Interviewer: The target is a YolD-like protein from Gracilibacillus: MEKDMEKPILSVDQLEEMETTLNEALENSLPVTIKYHKNKRIHQVTGSIKTPKNGKITIVTSDDILFINIGEIIGVNTL

The starting binder is a nanobody, numbered sequentially along its chain: QVQLVESGGGLVQPGRSLRLSCAASGYTSFFFGMAWYRQAPGKQRELVASITYSGGTKYADSVKGRFTISRDNGKNTVYLQMNSLKPEDTAVYYCNVRSRDYWGQGTQVTVSS

Predicted starting complex, target first:
């Protein structure tokens, strides 16, 4: 059986805090910086988020539109 | 407006299992946690289990190892699998959106011989 490399483990409190931040940003149209773990690397993107669909969040940057699995998110800050 | 509908309660013998469901609709936010609370007669409402949107869980000590909370974000539904039920689990069970004052009508769980 193949085992994936695990992303950083977040506490439930950290997950709840990220939820609160994402909801505030969505409701108030605030840009966010998202850190996420994908393909054994940590990535960072800044932009405006959209309502999630199919377990993914859409983030619109100045140059791109990205889709990030919500389960890959390890940090969120508003600007 | 958020609406919460609990189901799955009933009368069961000790040691048996029940599965509660809570269907939620009318959301204006999408990154929200869900929780199950219970209230026995003459007692304060207490947290039983909670789950974040991404699946992080917490349990009251009295139910750890016996109860499992889960969710289906595609159906906006949260579940509480209750195994090895004890008479002490007898209560009205409510689902709740975390940090909001939205509650369902509750579903009665009675564990008795």
């Amino acid at each position: 059986m193949e085992k994936d490399m695990e992303k950083p483990i977040l506490s439930v409190d950290q997950l709840e805090e990220m939820e609160t931040t994402l909801n505030e940003a969505l409701e108030n149209s605030l840009p966010v910086t998202i850190k996420y773990h994908k393909n054994k690397r940590i990535h960072q993107v800044t932009g405006s988020i959209k309502t999630p669909k199919n377990g993914k969040i859409t983030i619109v940057t100045s140059d791109d539109i990205l889709f990030i699995n919500i389960g890959e998110i390890i940090g969120v800050n508003t600007l | 407006q958020v609406q919460l509908v609990e189901s799955g309660g009933g009368l069961v013998q000790p040691g048996r299992s029940l599965r509660l469901s809570c269907a939620a609709s009318g959301y204006t936010s999408f990154f929200f946690g869900m929780a199950w609370y219970r209230q026995a007669p003459g007692k304060q409402r207490e947290l039983v289990a909670s789950i974040t949107y991404s699946g992080g869980t917490k349990y009251a000590d009295s139910v750890k190892g016996r109860f499992t909370i889960s969710r289906d974000n595609g159906k906006n539904t949260v579940y509480l699998q209750m195994n090895s039920l004890k008479p002490e689990d007898t209560a009205v069970y409510y689902c709740n959106v975390r940090s909001r004052d939205y509650w369902g009508q509750g579903t009665q769980v009675t564990v008795s011989s």

Where do they meet?

Designer: At a helical stretch of the target and the loop and strands nearby. The binder's Phe31, in CDR1, rests among target residues including Leu22, Pro52 and Ile70. In CDR2, Thr52 and Tyr53 meet target Glu19, while Lys58 forms salt bridges with target Asp13 and Glu16. Arg98 in CDR3 also pairs with target Glu19. All structures and binding outcomes here are predictions, untested by experiment.

Interviewer: The first step changes the binder's Phe30 to Gly and Ser54 to Leu. What happens?

Designer: Predicted affinity increases, and this becomes the working design. Ser54 only grazed the target, whereas Leu54 packs against its Leu15, Met18, Leu22 and Ile70, a hydrophobic patch suited to a greasy side chain. Position 30 makes little contact either way, but neighbouring Phe31 now reaches target Ile49. Either mutation could contribute.

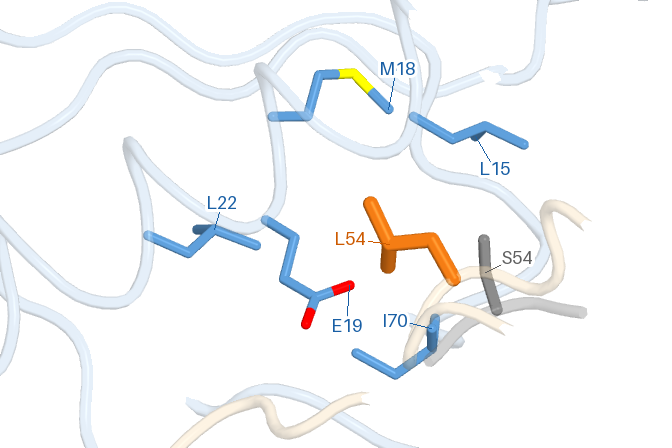
Ser54 to Leu, with the old side chain gray, the new one orange, and target residues including Leu15, Met18, Leu22 and Ile70 blue. Dashes in these pictures mark polar contacts in a single prediction; only those that persist from model to model count as bonds in the text.

Interviewer: What about Phe32 to Arg with Leu54 to Phe?

Designer: The pair is expected to enhance affinity, and both carry forward. Phe32 merely brushed target Glu19; Arg32 lies against target Asn23 and forms a salt bridge with Glu27, a plausible match for this acidic helix. Phe54 covers the same hydrophobic patch and adds target Glu19. The credit cannot be divided.

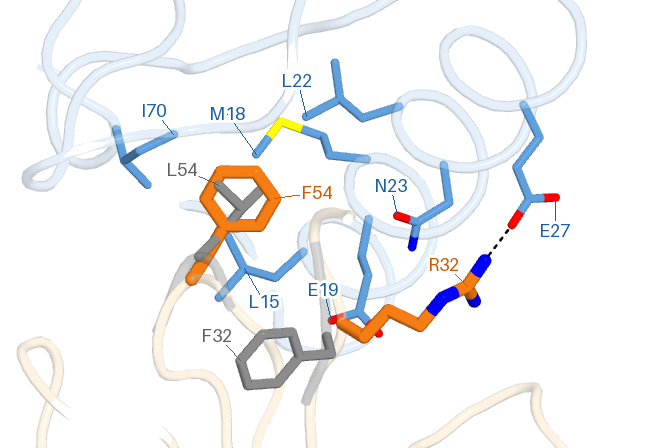
Leu54 to Phe and Phe32 to Arg, with target Leu15, Leu22, Asn23 and Glu27.

Interviewer: And Gly56 to Thr with Lys58 to Arg?

Designer: That ranks far lower. Thr56 gains packing against target Val12, but Arg58, while keeping the salt bridges, loses lysine's packing against target Val12 and Glu16. The binder's Thr52 and Arg98 lose contacts too, so the added bulk may shift the interface.

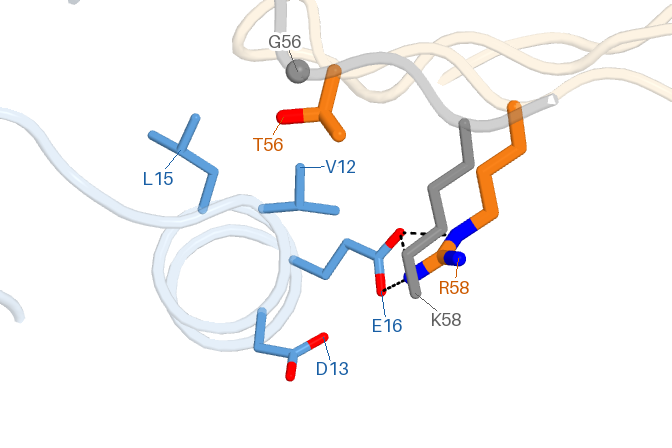
Lys58 to Arg and Gly56 to Thr, with target Val12, Asp13, Leu15 and Glu16.

Interviewer: How do Ser29 to Asp and Phe54 to Thr fare?

Designer: The variant is predicted to bind worse. Thr54 makes a hydrogen bond to the backbone of target Leu15 but no longer reaches Leu22, and Asp29 loses serine's faint contact with target Thr51. A small polar residue at 54 may cover the patch less well, though the aspartate could also matter.

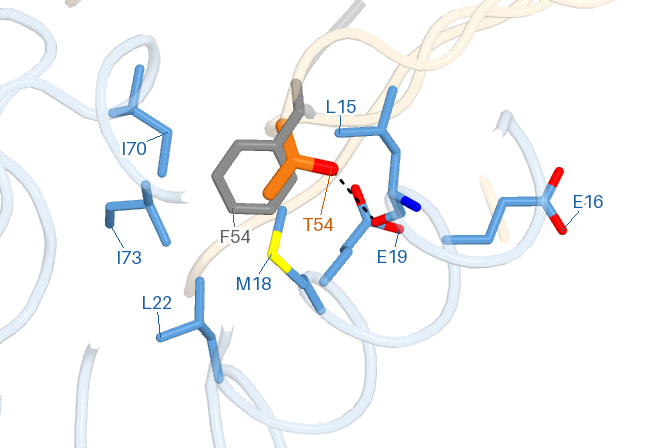
Phe54 to Thr, with target Leu15, Met18, Leu22 and Ile70.

Interviewer: What comes of Thr28 to Ile, Phe54 to Leu and Thr57 to Ala?

Designer: Together they are predicted to be helpful, and all three enter the working design. Leu54 keeps phenylalanine's packing partners and adds a backbone hydrogen bond to target Glu19. Ile28 and Ala57 hardly touch the target, yet the binder's Tyr27 now leans on target Thr51, and the backbone of Gly30 hydrogen-bonds to it. Binder Gly33 and Thr52 give up some contacts. The loops seem to settle differently, with no single mutation clearly responsible.

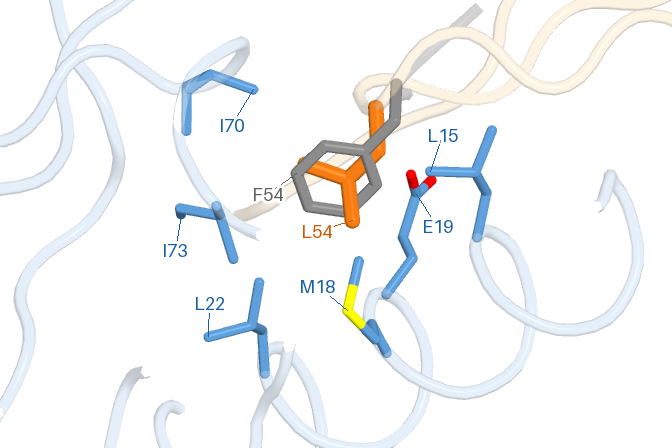
Phe54 to Leu, with target Leu15, Met18, Glu19, Leu22 and Ile70.

Interviewer: From there, what about Ser29 to Leu and Gly30 to Leu?

Designer: Predicted affinity decreases sharply, and no reliable bound structure emerges. In the working design, Ser29 skims target Thr51 and Gly30 bonds to it through the backbone. Glycine may allow a close approach or loop shape that leucine cannot, but there are no new contacts to confirm this.

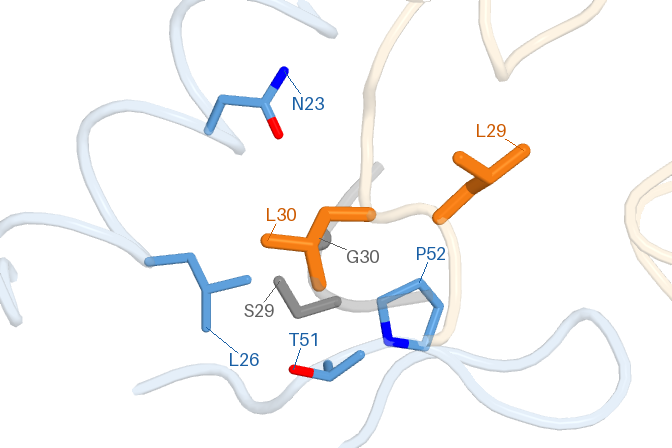
Gly30 to Leu and Ser29 to Leu, with target Asn23, Leu26, Thr51 and Pro52.

Interviewer: And Gly30 to Leu with Arg32 to Lys and Tyr53 to Arg?

Designer: This ranks far lower, with the binder's placement uncertain. Besides replacing the glycine, it removes the Tyr53 ring that lay against target Pro52 and Ile70, nonpolar partners that may suit arginine poorly. Arg32 by now touches the target only lightly, making it a less likely cause.

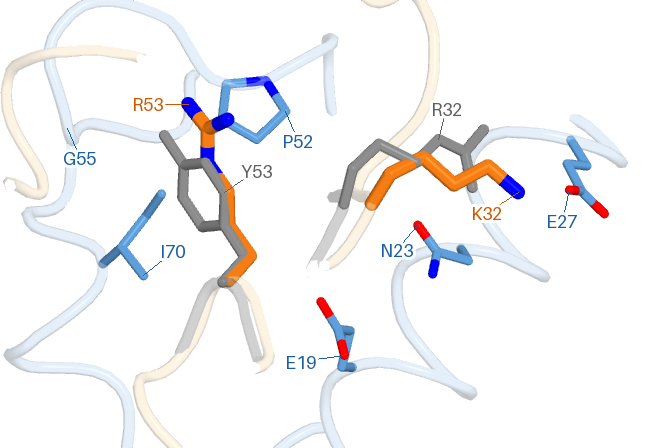
Tyr53 to Arg and Arg32 to Lys, with target Glu19, Glu27, Pro52 and Ile70.

Interviewer: What follows from Tyr27 to Phe, Tyr53 to Lys and Gly56 to Thr?

Designer: They are expected to reduce affinity greatly, and the complex is too uncertain to inspect. Phe27 preserves the ring that met target Thr51, whereas Lys53 again trades a packed ring for a charge. Thr56 also appeared in an earlier large drop, so either CDR2 mutation is suspect.

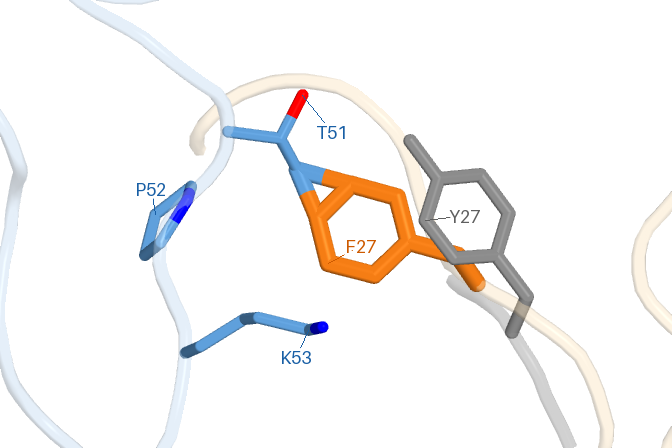
Tyr27 to Phe, with target Thr51, Pro52 and Lys53.

Interviewer: How about Ile28 to Thr and Ser29 to Phe?

Designer: That design is predicted to bind much worse. Both positions lose their glancing contact with target Thr51, which also loses the Tyr27 packing and Gly30 hydrogen bond from the binder. Some contacts with the target helix return, apparently without compensating. Residues that hardly touch the target may still position their neighbours.

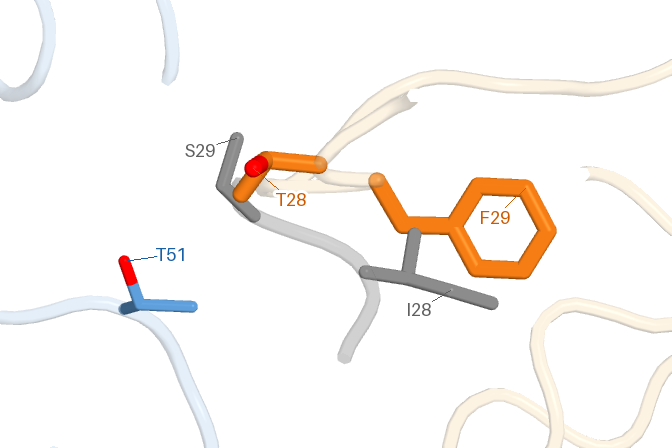
Ile28 to Thr and Ser29 to Phe, with target Thr51.

Interviewer: The next step combines Tyr27 to Ser, Gly30 to Tyr and Gly56 to Tyr. What is the result?

Designer: Predicted affinity decreases steeply, leaving no trustworthy arrangement of the pair. Serine removes the ring that rested on target Thr51, while large rings replace two glycines close to the target. Lost packing and crowding are both plausible.

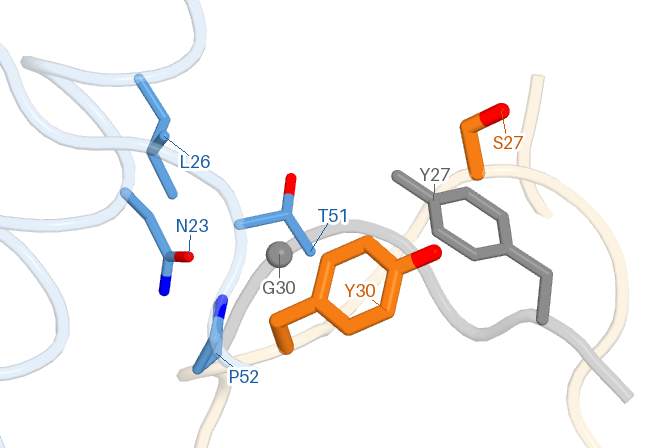
Gly30 to Tyr and Tyr27 to Ser, with target Asn23, Leu26, Thr51 and Pro52.

Interviewer: And Ser29 to Asp with Phe31 to Leu?

Designer: The combination is predicted to be harmful. Leu31 keeps the backbone hydrogen bond to target Asn23 but loses phenylalanine's reach to target Leu26, Ile49, Ile57 and Ile70. Asp29, like serine, just grazes target Thr51. An underfilled hydrophobic pocket is the likelier explanation, though it is not isolated.

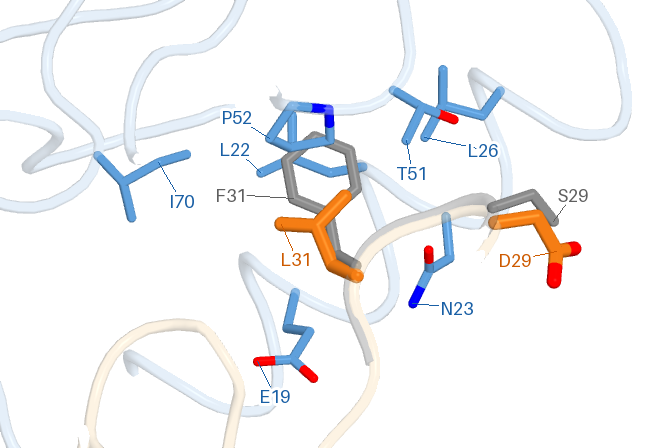
Phe31 to Leu and Ser29 to Asp, with target Leu22, Leu26, Thr51 and Ile70.

Interviewer: What do Arg32 to Tyr and Leu54 to Phe do?

Designer: They are expected to reduce affinity. Phe54 extends to target Ile73 but loses the backbone hydrogen bond to Glu19. Tyr32 gives up arginine's light contacts with target Asn23 and Glu27, along with its charge. Since Phe54 was part of an earlier gain, the lost charge or the changed surroundings may matter.

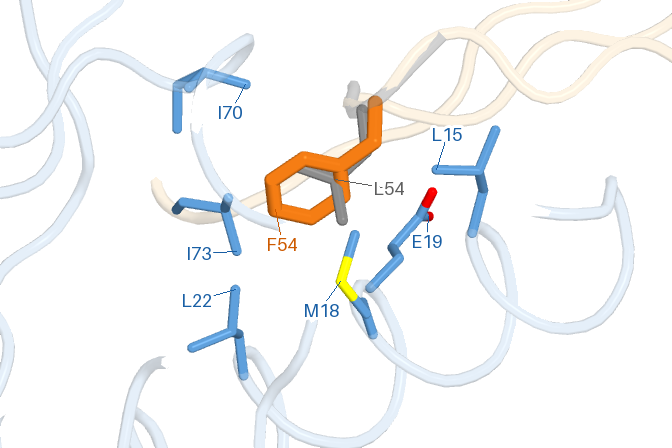
Leu54 to Phe, with target Leu15, Glu19, Ile70 and Ile73.

Interviewer: Suppose Ser29 to Asp joins Arg32 to Tyr and Leu54 to Phe?

Designer: This also ranks lower than the working design. Asp29 turns a faint contact with target Thr51 into a hydrogen bond, while Tyr32 and Phe54 behave as in the previous step. The added bond does not appear to offset their changes.

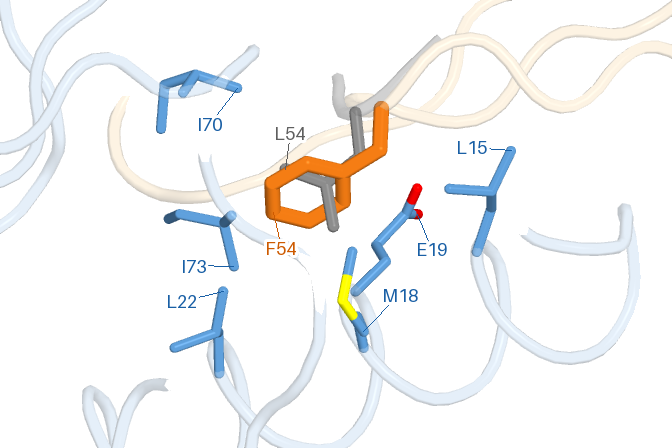
Leu54 to Phe, with target Met18, Glu19, Leu22 and Ile73.

Interviewer: What about Ile28 to His and Phe31 to Trp?

Designer: The variant is predicted to bind far worse. His28 stays at the margin, but Trp31, despite its size, loses packing against target Glu19, Leu26 and Ile49. The binder's Tyr27 and Gly30 let go of target Thr51, and Leu54 loses its hydrogen bond, although some helix contacts return elsewhere. The larger ring may fit poorly, or the loop may depend on Ile28.

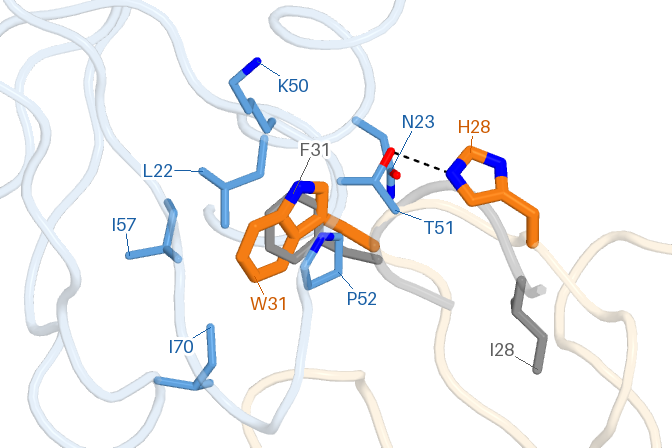
Phe31 to Trp and Ile28 to His, with target Leu22, Asn23, Thr51 and Ile57.

Interviewer: And Ile28 to Ser, Gly33 to Arg and Leu54 to Tyr?

Designer: That set is predicted to be very harmful, and it yields no dependable complex. Gly33 sat at the edge of target Glu19, where arginine offers a complementary charge but may lack room. Tyrosine brings bulk and a hydroxyl to the patch that Leu54 covered. Any of the three could be responsible.

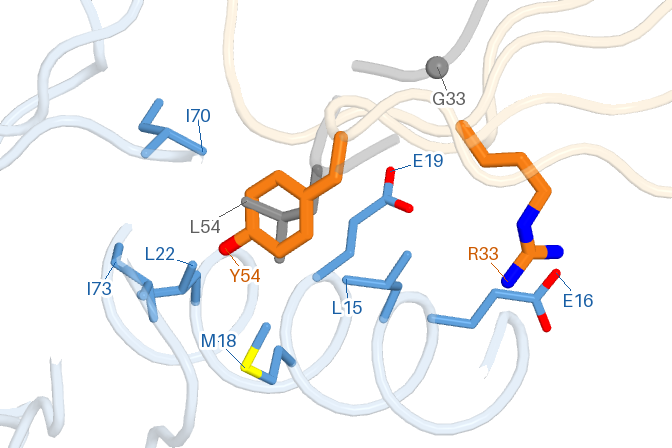
Leu54 to Tyr and Gly33 to Arg, with target Leu15, Glu16, Glu19 and Ile70.

Interviewer: How do Ile28 to Met and Arg32 to Lys compare?

Designer: They are predicted to be harmless, ranking about the same, so the working design stays. Met28 brushes target Thr51 as isoleucine did. Lys32 keeps a light contact with target Glu19, though not Asn23 or Glu27. Preserving hydrophobicity at 28 and positive charge at 32 may be enough.

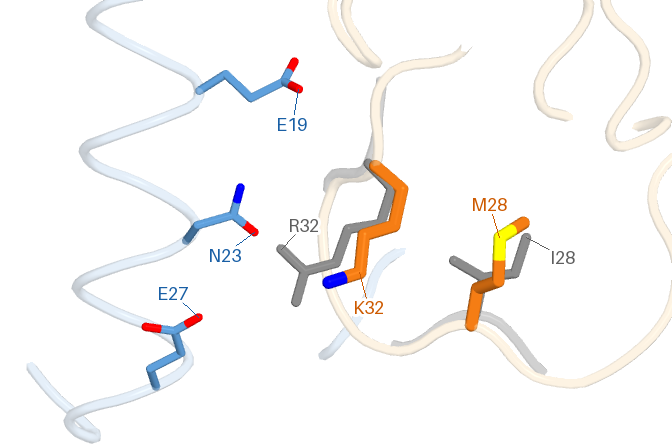
Arg32 to Lys and Ile28 to Met, with target Glu19, Asn23 and Glu27.

Interviewer: What happens with Gly30 to Asn and Thr52 to Arg?

Designer: Predicted affinity decreases greatly, and the binder cannot be placed with confidence. Its Gly30 had bonded to target Thr51, and its Thr52 had packed against target Glu19. Both replacements are larger, so crowding could outweigh any attraction between arginine and the acidic helix.

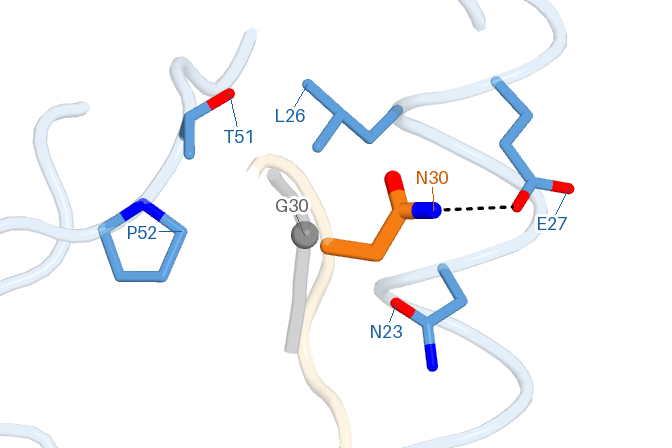
Gly30 to Asn, with target Asn23, Leu26, Thr51 and Pro52.

Interviewer: And Gly30 to Phe with Phe31 to Leu?

Designer: That ranks far lower, with no credible binding geometry to examine. It replaces the glycine bonded to target Thr51 and shrinks the ring that filled the pocket. Leu31 still gave a defined complex when paired with Asp29, which points toward position 30 as the larger problem.

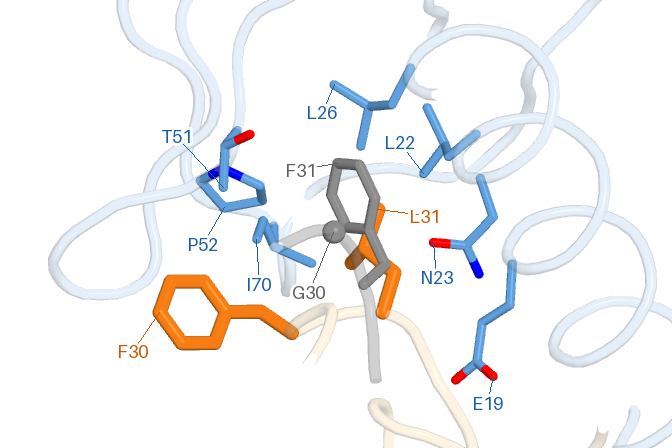
Phe31 to Leu and Gly30 to Phe, with target Leu22, Asn23, Thr51 and Pro52.

Interviewer: Which design ranks highest overall?

Designer: The one from the fifth step, carrying Thr28 to Ile, Phe30 to Gly, Phe32 to Arg, Ser54 to Leu and Thr57 to Ala. It is predicted to bind far better than the start, with moderate confidence in its interface. Its sequence is: QVQLVESGGGLVQPGRSLRLSCAASGYISGFRGMAWYRQAPGKQRELVASITYLGGAKYADSVKGRFTISRDNGKNTVYLQMNSLKPEDTAVYYCNVRSRDYWGQGTQVTVSS

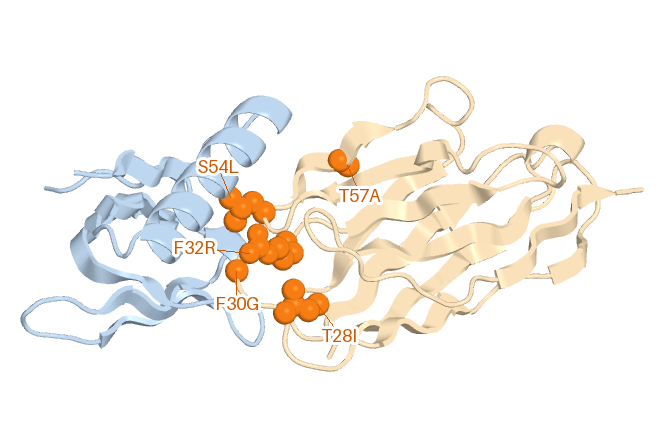
The whole final complex, with the target pale blue, the binder pale orange, and side chains that differ from the start as orange spheres.

Interviewer: So what does this target want from a binder?

Designer: The predictions favor two hydrophobic anchors: phenylalanine at binder position 31, in the pocket lined by target Leu22, Leu26, Ile49, Ile57 and Ile70, and leucine at 54, against target Leu15, Met18, Leu22 and Ile70. Phenylalanine also fits at 54, with results that depend on the accompanying mutations. Around these, the binder's Tyr27 and Gly30 hold target Thr51, its Thr52 and Tyr53 engage target Glu19, and its Lys58 pairs with target Glu16. A hydrophobic residue at 28 and a positive one at 32 appear welcome despite little contact.

They disfavor resizing Phe31, placing a positive charge at 52 or 53, making 54 polar, and adding bulk at 29 or at glycines 30, 33 and 56. All these mutations came in combinations, so each preference is an inference. The most repeated is to keep Gly30, since every variant replacing it is predicted to bind far worse.